A glutamine on one of the target's strands sat at the center of this site, ringed by aromatic side chains and serines from the binder. The target was a single-stranded DNA-specific exonuclease from Gammaproteobacteria, possibly just one domain of it, and the binder was a 125-residue nanobody. All structures and binding changes here came from a computational model judging predicted interfaces, and none was measured.

Target sequence: MLARGGQMFPEPLFDGHFRLLQQRLVGERHLKVMVEPVGGGPLLDGIAFNVDTALWPDNGVREVQLAYKLDINEFRGNRSLQIIIDNIWPI

Starting nanobody: QVQLVESGGGLVQTGGSLRLSCAASGRTSDVNSMGWFRQAPGKEREFVSSIFLDDGNTFYANSVKGRFTISRDNAKNTVYLQMNSLKAEDTAVYYCAAWNFDYGGIGPGLEYAYWGQGTQVTVSS

Here is the predicted structure of the unmutated complex.
Amino acid sequence: MLARGGQMFPEPLFDGHFRLLQQRLVGERHLKVMVEPVGGGPLLDGIAFNVDTALWPDNGVREVQLAYKLDINEFRGNRSLQIIIDNIWPI
Amino acid sequence: QVQLVESGGGLVQTGGSLRLSCAASGRTSDVNSMGWFRQAPGKEREFVSSIFLDDGNTFYANSVKGRFTISRDNAKNTVYLQMNSLKAEDTAVYYCAAWNFDYGGIGPGLEYAYWGQGTQVTVSS
């Protein structure tokens, strides 16, 4: 795939260490989270689709490693940054 | 549309205890989570604790685990932060916040949260 200005590239996948501040299943199998980057940065909302519900949610997990994509959420006319989590690991 | 009023801050010696309260009023059905953040002078605001108002599940920052307890009284639309074994590093303005964790599918983030005015906690040795 060739790209000019990034339009043809696959979406970037990021990797990071986060504090897990809230978590809850929504829609049977999706884990919504609120996370804070370790080392500083804004609090982020995120969702991991189709998680293993035998493993998540786990209220004992305080920190996670995430593999994720960035996404722009629109809510009541406001735009905010959020993450789509491809993989989540407890630390 | 949601107003938050904190109370319970003050001056306390190291090892002491304080209990903060945050009363919510207005359209409180718009929120399903409440929590506490704190900001010391010259530092960024940091998360302290949160609670889901429906099922009571709680979350804590590592720096306060085992010393602080968040609780709720839904009949009074109030959450509390019981702070025990206080240390000098707990000195900060404590802010109550309320938000809807589930809204918009993914959630609106803390930019859409409601915030109280803050209450000062000072821990002296």
């Amino acid at each position: 795939m060739l790209a000019r200005g990034g339009q043809m590239f696959p979406e970037p996948l990021f990797d990071g260490h986060f504090r897990l501040l809230q978590q809850r299943l929504v829609g049977e199998r999706h884990l919504k989270v609120m996370v804070e980057p370790v080392g500083g940065g804004p609090l982020l909302d995120g969702i991991a689709f189709n998680v293993d519900t035998a493993l998540w949610p786990d209220n004992g997990v305080r920190e996670v490693q995430l593999a994720y994509k960035l996404d722009i959420n629109e809510f009541r006319g406001n735009r905010s940054l959020q993450i789509i989590i491809d993989n989540i690991w407890p630390i | 549309q949601v107003q938050l009023v904190e109370s319970g801050g003050g001056l306390v010696q190291t090892g002491g205890s304080l209990r903060l309260s945050c009363a919510a009023s207005g359209r409180t059905s718009d929120v399903n989570s409440m929590g506490w953040f704190r900001q010391a002078p010259g530092k960024e605001r940091e998360f302290v604790s949160s609670i889901f108002l429906d099922d009571g599940n709680t979350f804590y920052a590592n720096s306060v685990k085992g010393r602080f307890t968040i609780s709720r009284d839904n009949a009074k639309n109030t959450v509390y932060l019981q702070m025990n074994s206080l240390k000098a590093e707990d000195t900060a303005v404590y802010y109550c916040a309320a938000w809807n964790f589930d809204y918009g599918g993914i959630g609106p983030g803390l930019e859409y949260a409601y915030w109280g005015q803050g209450t000062q906690v000072t821990v002296s040795s």

Numbering runs sequentially along each chain, with no antibody scheme. That glutamine, target Q22, started out hydrogen bonded to binder S33 and W99. Nearby, target R24 formed salt bridges with binder D54 and D55, while CDR3 reached across to target L43, D45 and F75.

The first variant carried S50G in CDR2, and the predicted verdict was strongly destabilizing for binding. Binder S50 had rested against target Q22, and with glycine there the nanobody could not be placed reliably. Glycine removes the side chain and loosens the backbone, and either effect may have undermined the surface around Q22. The starting sequence remained the working design.

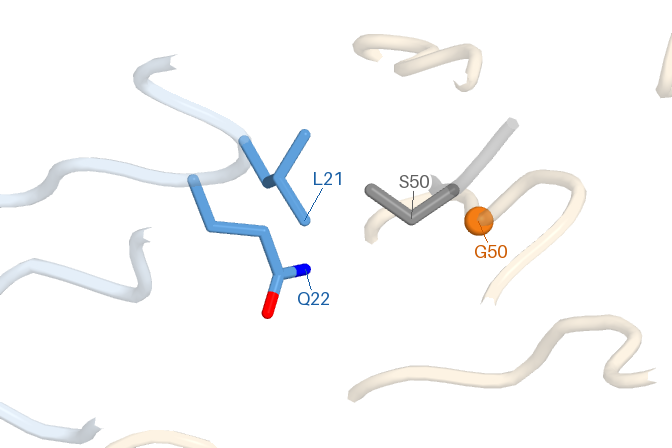
S50G beside target L21 and Q22, with the old side chain in gray, the new one in orange and target residues in blue. Dashes in these pictures mark polar contacts in a single prediction; only those that persist from model to model count as bonds in the text.

Given W99L in CDR3, predicted binding dropped sharply. The tryptophan had both lain against target Q22 and hydrogen bonded to it, whereas the leucine variant gave no trustworthy pose. Leucine has neither a flat ring nor a polar group, so this change could not show which loss mattered more.

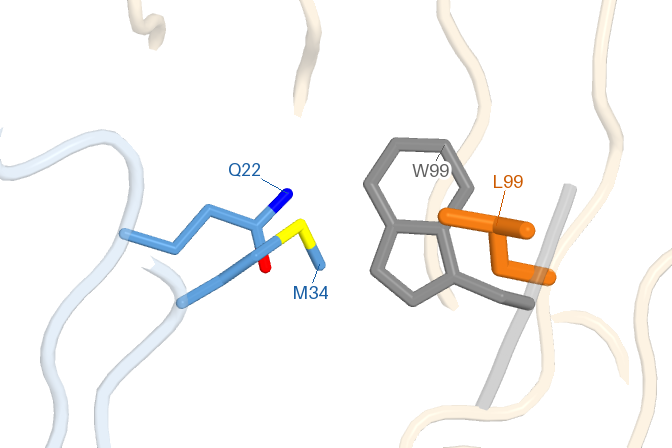
W99L with target Q22 and M34.

With Y103F in CDR3, the nanobody ranked above the working design in predicted binding. The tyrosine had leaned on target F75, while the phenylalanine only grazed target K32 and D45. Elsewhere, binder P108 met target P42, and binder Y112 gained contact with target S80 and a hydrogen bond to the R79 backbone, although binder N62 lost its bond to target E63. Removing the hydroxyl probably helped by letting the loop settle differently. Y103F was carried forward.

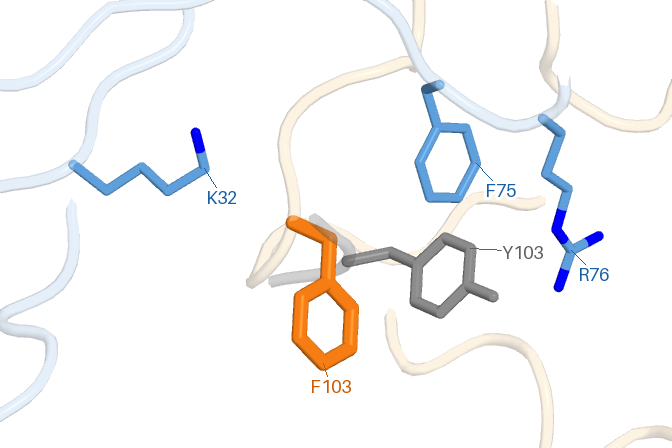
Y103F with target K32, F75 and R76.

Relative to the new working design, S33T in CDR1 made the modelled interaction weaker. Serine had hydrogen bonded to target Q22, but threonine hardly reached it despite also having a hydroxyl. Its extra methyl may have turned that hydroxyl away. A new salt bridge from binder D102 to target R24 was among several gains that did not compensate, and S33 stayed.

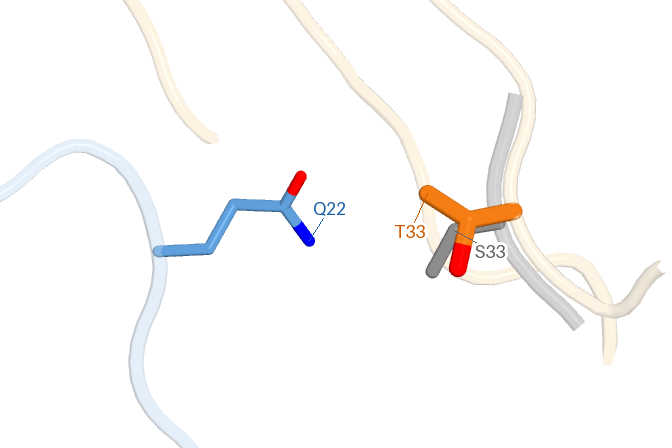
S33T with target Q22.

What D54E in CDR2 did to predicted binding was weaken it greatly. The aspartate's salt bridge with target R24 disappeared, the glutamate found no lasting partner, and the pose shifted. In CDR3, binder I106 came off target D45, binder P108 left target P42, and binder G109 lost its backbone hydrogen bond with target L43. Since the charge was unchanged, the added length was the likely problem.

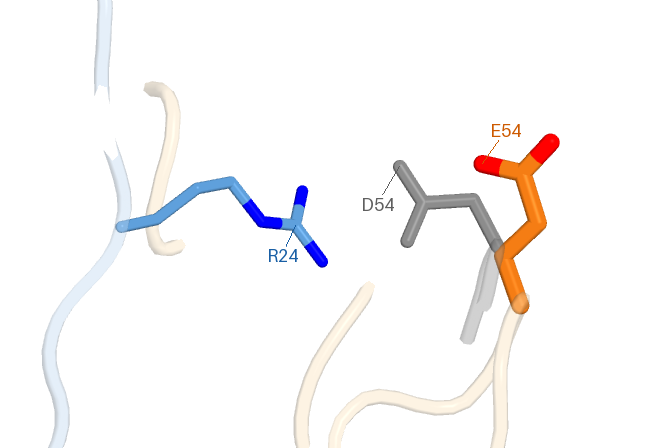
D54E with target R24.

The complex with the D55Y variant was predicted to bind far less tightly than the working design. At this neighboring CDR2 position, the salt bridge to target R24 gave way to a ring lying against the arginine. Aromatic rings often pair well with arginine, but here that seemed a poor substitute for a short acid. The same CDR3 contacts were lost as with D54E.

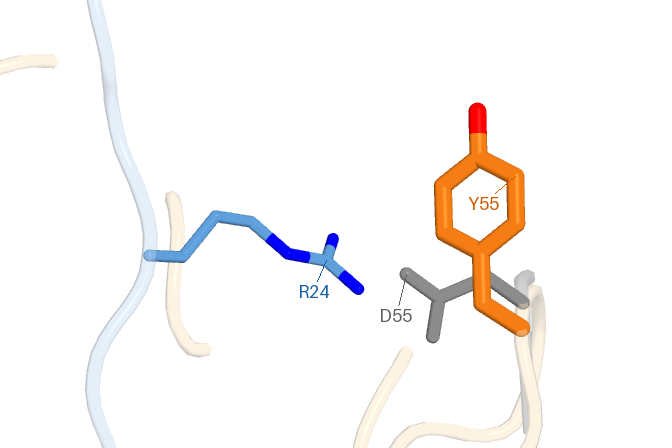
D55Y with target R24.

Next came G104D in CDR3, and the computed verdict was destabilizing for binding. Glycine had brushed target K32, D45, N73 and Q82, while aspartate held no consistent contact. Binder P108 moved from target P42 and S80 onto F75. The loop may have needed glycine's flexibility, or the new acid may have been repelled by target D45.

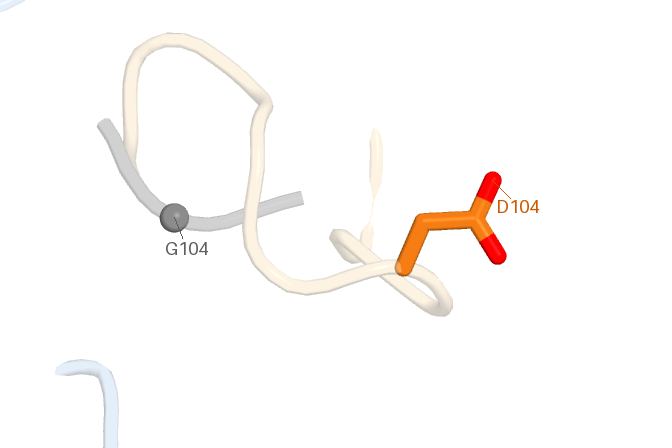
G104D, with the old binder laid onto the new pose and no target residue near enough to draw.

Predicted binding also fell given N32D in CDR1. Neither asparagine nor aspartate made steady contact with the target, so the local contacts did not explain the result. Farther off, binder I106 traded target D45 for F75, and binder P108 left target P42 and S80.

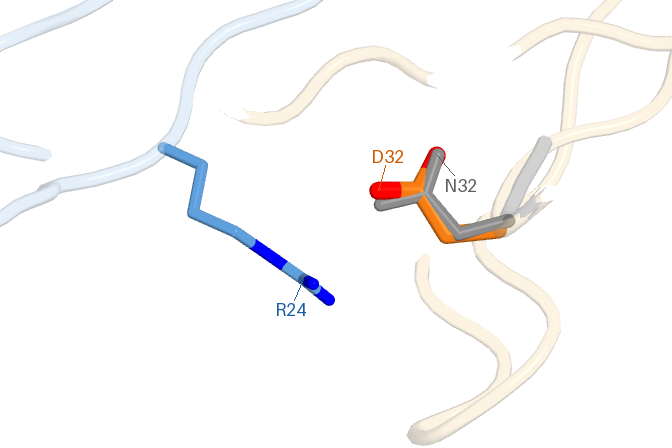
N32D with target R24.

With D102S in CDR3, the nanobody was expected to rank below the working design as a binder. The aspartate had only skimmed target R24 and K32, and the serine skimmed target V26 instead. An acid can attract nearby basic residues without close contact, which may be what was lost. The loop's contacts with target P42, L43 and D45 slipped again.

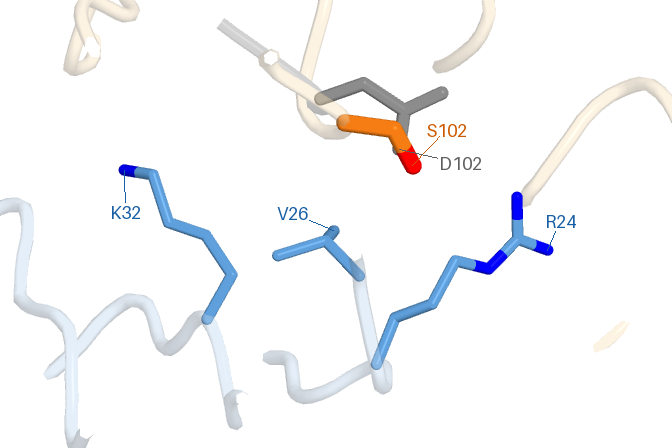
D102S with target R24, V26 and K32.

Compared with the working design, W99F made the predicted interaction much weaker. Phenylalanine still lay against target Q22, but it lost tryptophan's hydrogen bond to that residue and its contact with target M34. The same CDR3 contacts with target P42, L43 and D45 went too. A ring alone was apparently not enough at binder position 99.

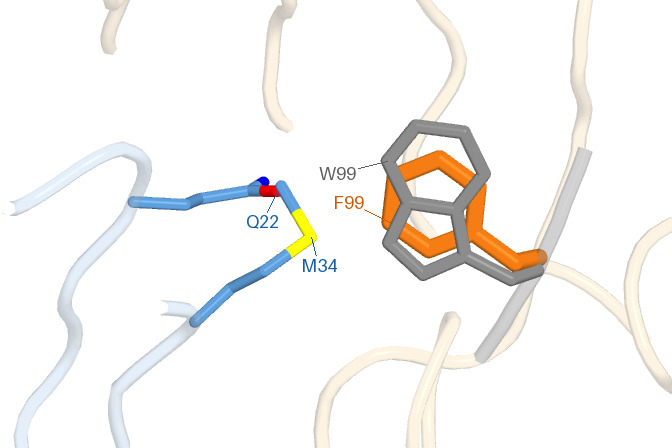
W99F with target Q22 and M34.

The effect of D54Q on modelled binding was to weaken it severely. Where aspartate had paired with target R24, the glutamine variant yielded no dependable pose. Glutamine is both longer and uncharged, so together with D54E this suggested a need for a carboxylate held close to the backbone.

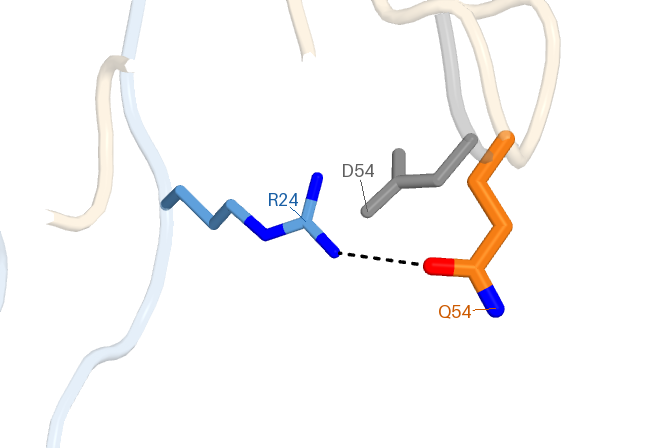
D54Q with target R24.

The F52W/F101W/D102L variant was predicted to bind far less tightly than the working design, which still carried only Y103F. Binder F52 in CDR2 had covered target Q22 and R24, and F101 in CDR3 had spanned target Q22, Q23, R24, K32 and V33. Binder D102 had sat near target R24 and K32. No convincing pose remained. Larger rings may have crowded a close fit while leucine removed a useful charge, but no single change could be blamed.

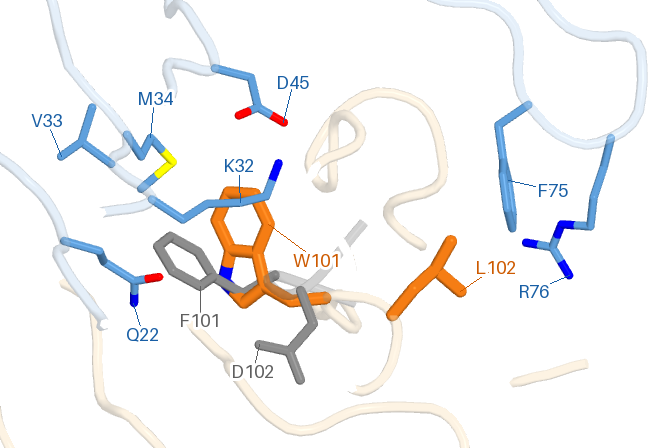
F101W/D102L with target residues including Q22, K32, V33 and M34.

For W99Y, the predicted verdict was stabilizing for binding. Tyrosine kept a hydrogen bond to target Q22 and contact with target M34. Around it, binder S50 gained a hydrogen bond to target Q22, the binder F101 backbone bonded to target K32, and binder F59 met target N59. Taken with the leucine and phenylalanine results, this suggested that position 99 needed a ring bearing a hydrogen-bonding group, with tyrosine perhaps fitting its neighbors better than tryptophan. W99Y joined the working design.

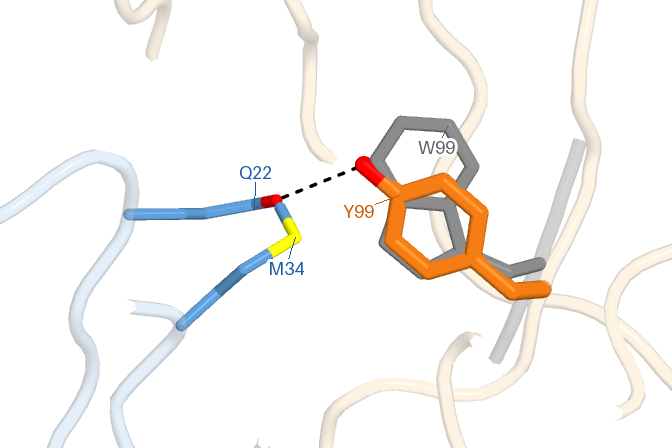
W99Y with target Q22 and M34.

Given D54E/F101V/Y112S, computed binding dropped steeply. The changes affected binder D54's salt bridge to target R24, F101's broad contact across the target strands, and Y112's contact with target N78, and the complex could no longer be modelled with confidence. D54E had already been damaging alone, so the cost of shrinking the CDR3 rings could not be separated out.

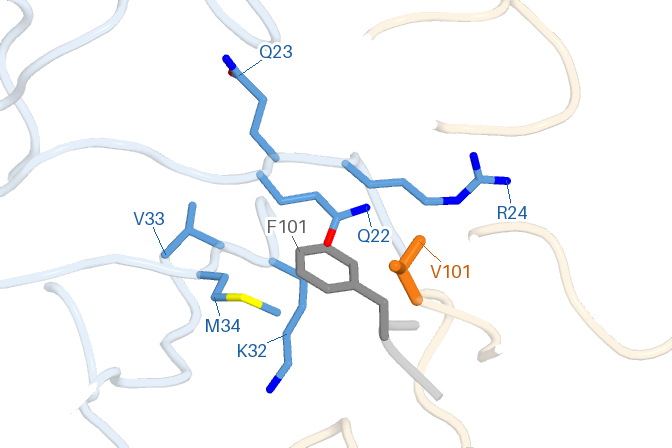
F101V with target Q22, Q23, R24, K32, V33 and M34.

With L110M in CDR3, the nanobody ranked above the working design in expected binding. Leucine had been touching target M34, and methionine reached both M34 and L43. Its longer, unbranched side chain probably suited this hydrophobic patch better. The gain came even though binder Y99 lost contact with target M34 and the binder F101 backbone lost its bond to target K32. L110M was kept.

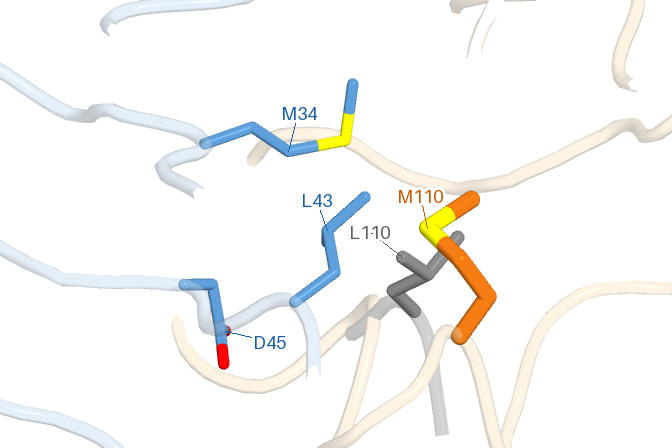
L110M with target M34, L43 and D45.

Relative to that working design, G109D/Y112Q/Y114H in CDR3 made the predicted interaction stronger. Binder D109 kept glycine's backbone pairing with target L43, added a side-chain hydrogen bond to the L43 backbone, and rested on target P42. Binder Q112 only brushed target N78, R79 and S80, which the tyrosine had engaged, and H114 gave up a faint contact with target R76. Meanwhile the backbones of binder I106 and G107 bonded to target D45, and the F101 bond to target K32 returned. The loop seemed to have traded aromatic contact for hydrogen bonds, though no change was tested alone. All three were carried forward.

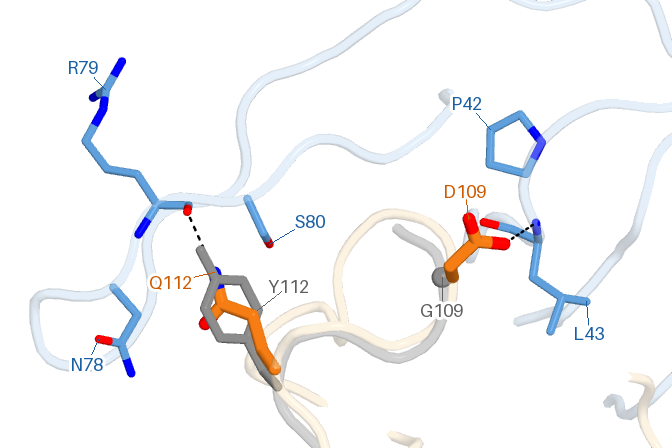
G109D/Y112Q with target P42, L43, N78, R79 and S80.

The complex with the D55E/F59H/P108D variant was predicted to bind much less tightly than the working design. Binder E55 scarcely reached target R24, where aspartate had made a salt bridge. In the same loop, H59 kept target L21 and Q22 but lost Q23 and N59. Binder P108 had nestled against target P42, L44 and L81, whereas D108 only grazed N78, S80 and L81. Binder F52 also came off target Q22 and Q23, and binder D30 lost a salt bridge to target R76. A longer acid, a smaller ring and a charge on a hydrophobic patch could each have contributed, and the set was dropped.

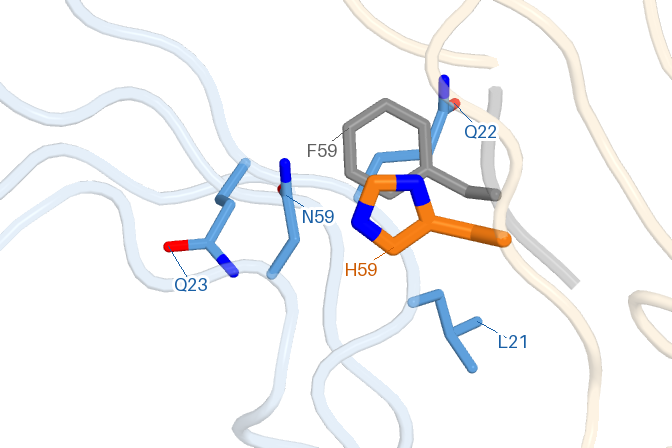
F59H with target L21, Q22, Q23 and N59.

The best design overall was W99Y/Y103F/G109D/L110M/Y112Q/Y114H, which had a confidently modelled interface and was predicted to bind far better than the start.

Final nanobody: QVQLVESGGGLVQTGGSLRLSCAASGRTSDVNSMGWFRQAPGKEREFVSSIFLDDGNTFYANSVKGRFTISRDNAKNTVYLQMNSLKAEDTAVYYCAAYNFDFGGIGPDMEQAHWGQGTQVTVSS

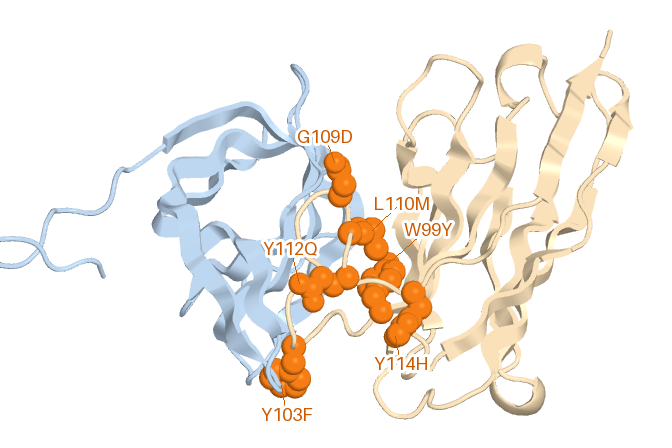
The whole final complex, with the target in pale blue, the binder in pale orange and side chains that differ from the start as orange spheres.

Against this target, the predictions favored surrounding target Q22 with hydrogen-bonding partners: serines at binder 33 and 50, and a polar aromatic at 99, where tyrosine did best. Binder F52, F59 and F101 supplied the packing around them, although these were only changed in combinations. At target R24, the predictions favored aspartates at binder 54 and 55.

In the rest of CDR3, they favored aspartate at 102, phenylalanine at 103, glycine at 104 and methionine at 110, the last spanning target M34 and L43. The best design also set binder P108 against target P42, L44 and L81, and hydrogen bonded the loop to target L43 and D45, with D109, Q112 and H114 supported only as a set. The changes to avoid, by these predictions, were lengthening or neutralizing the acids facing target R24, removing or crowding the hydrogen-bonding groups around target Q22, and adding aspartate at binder 32 or 104.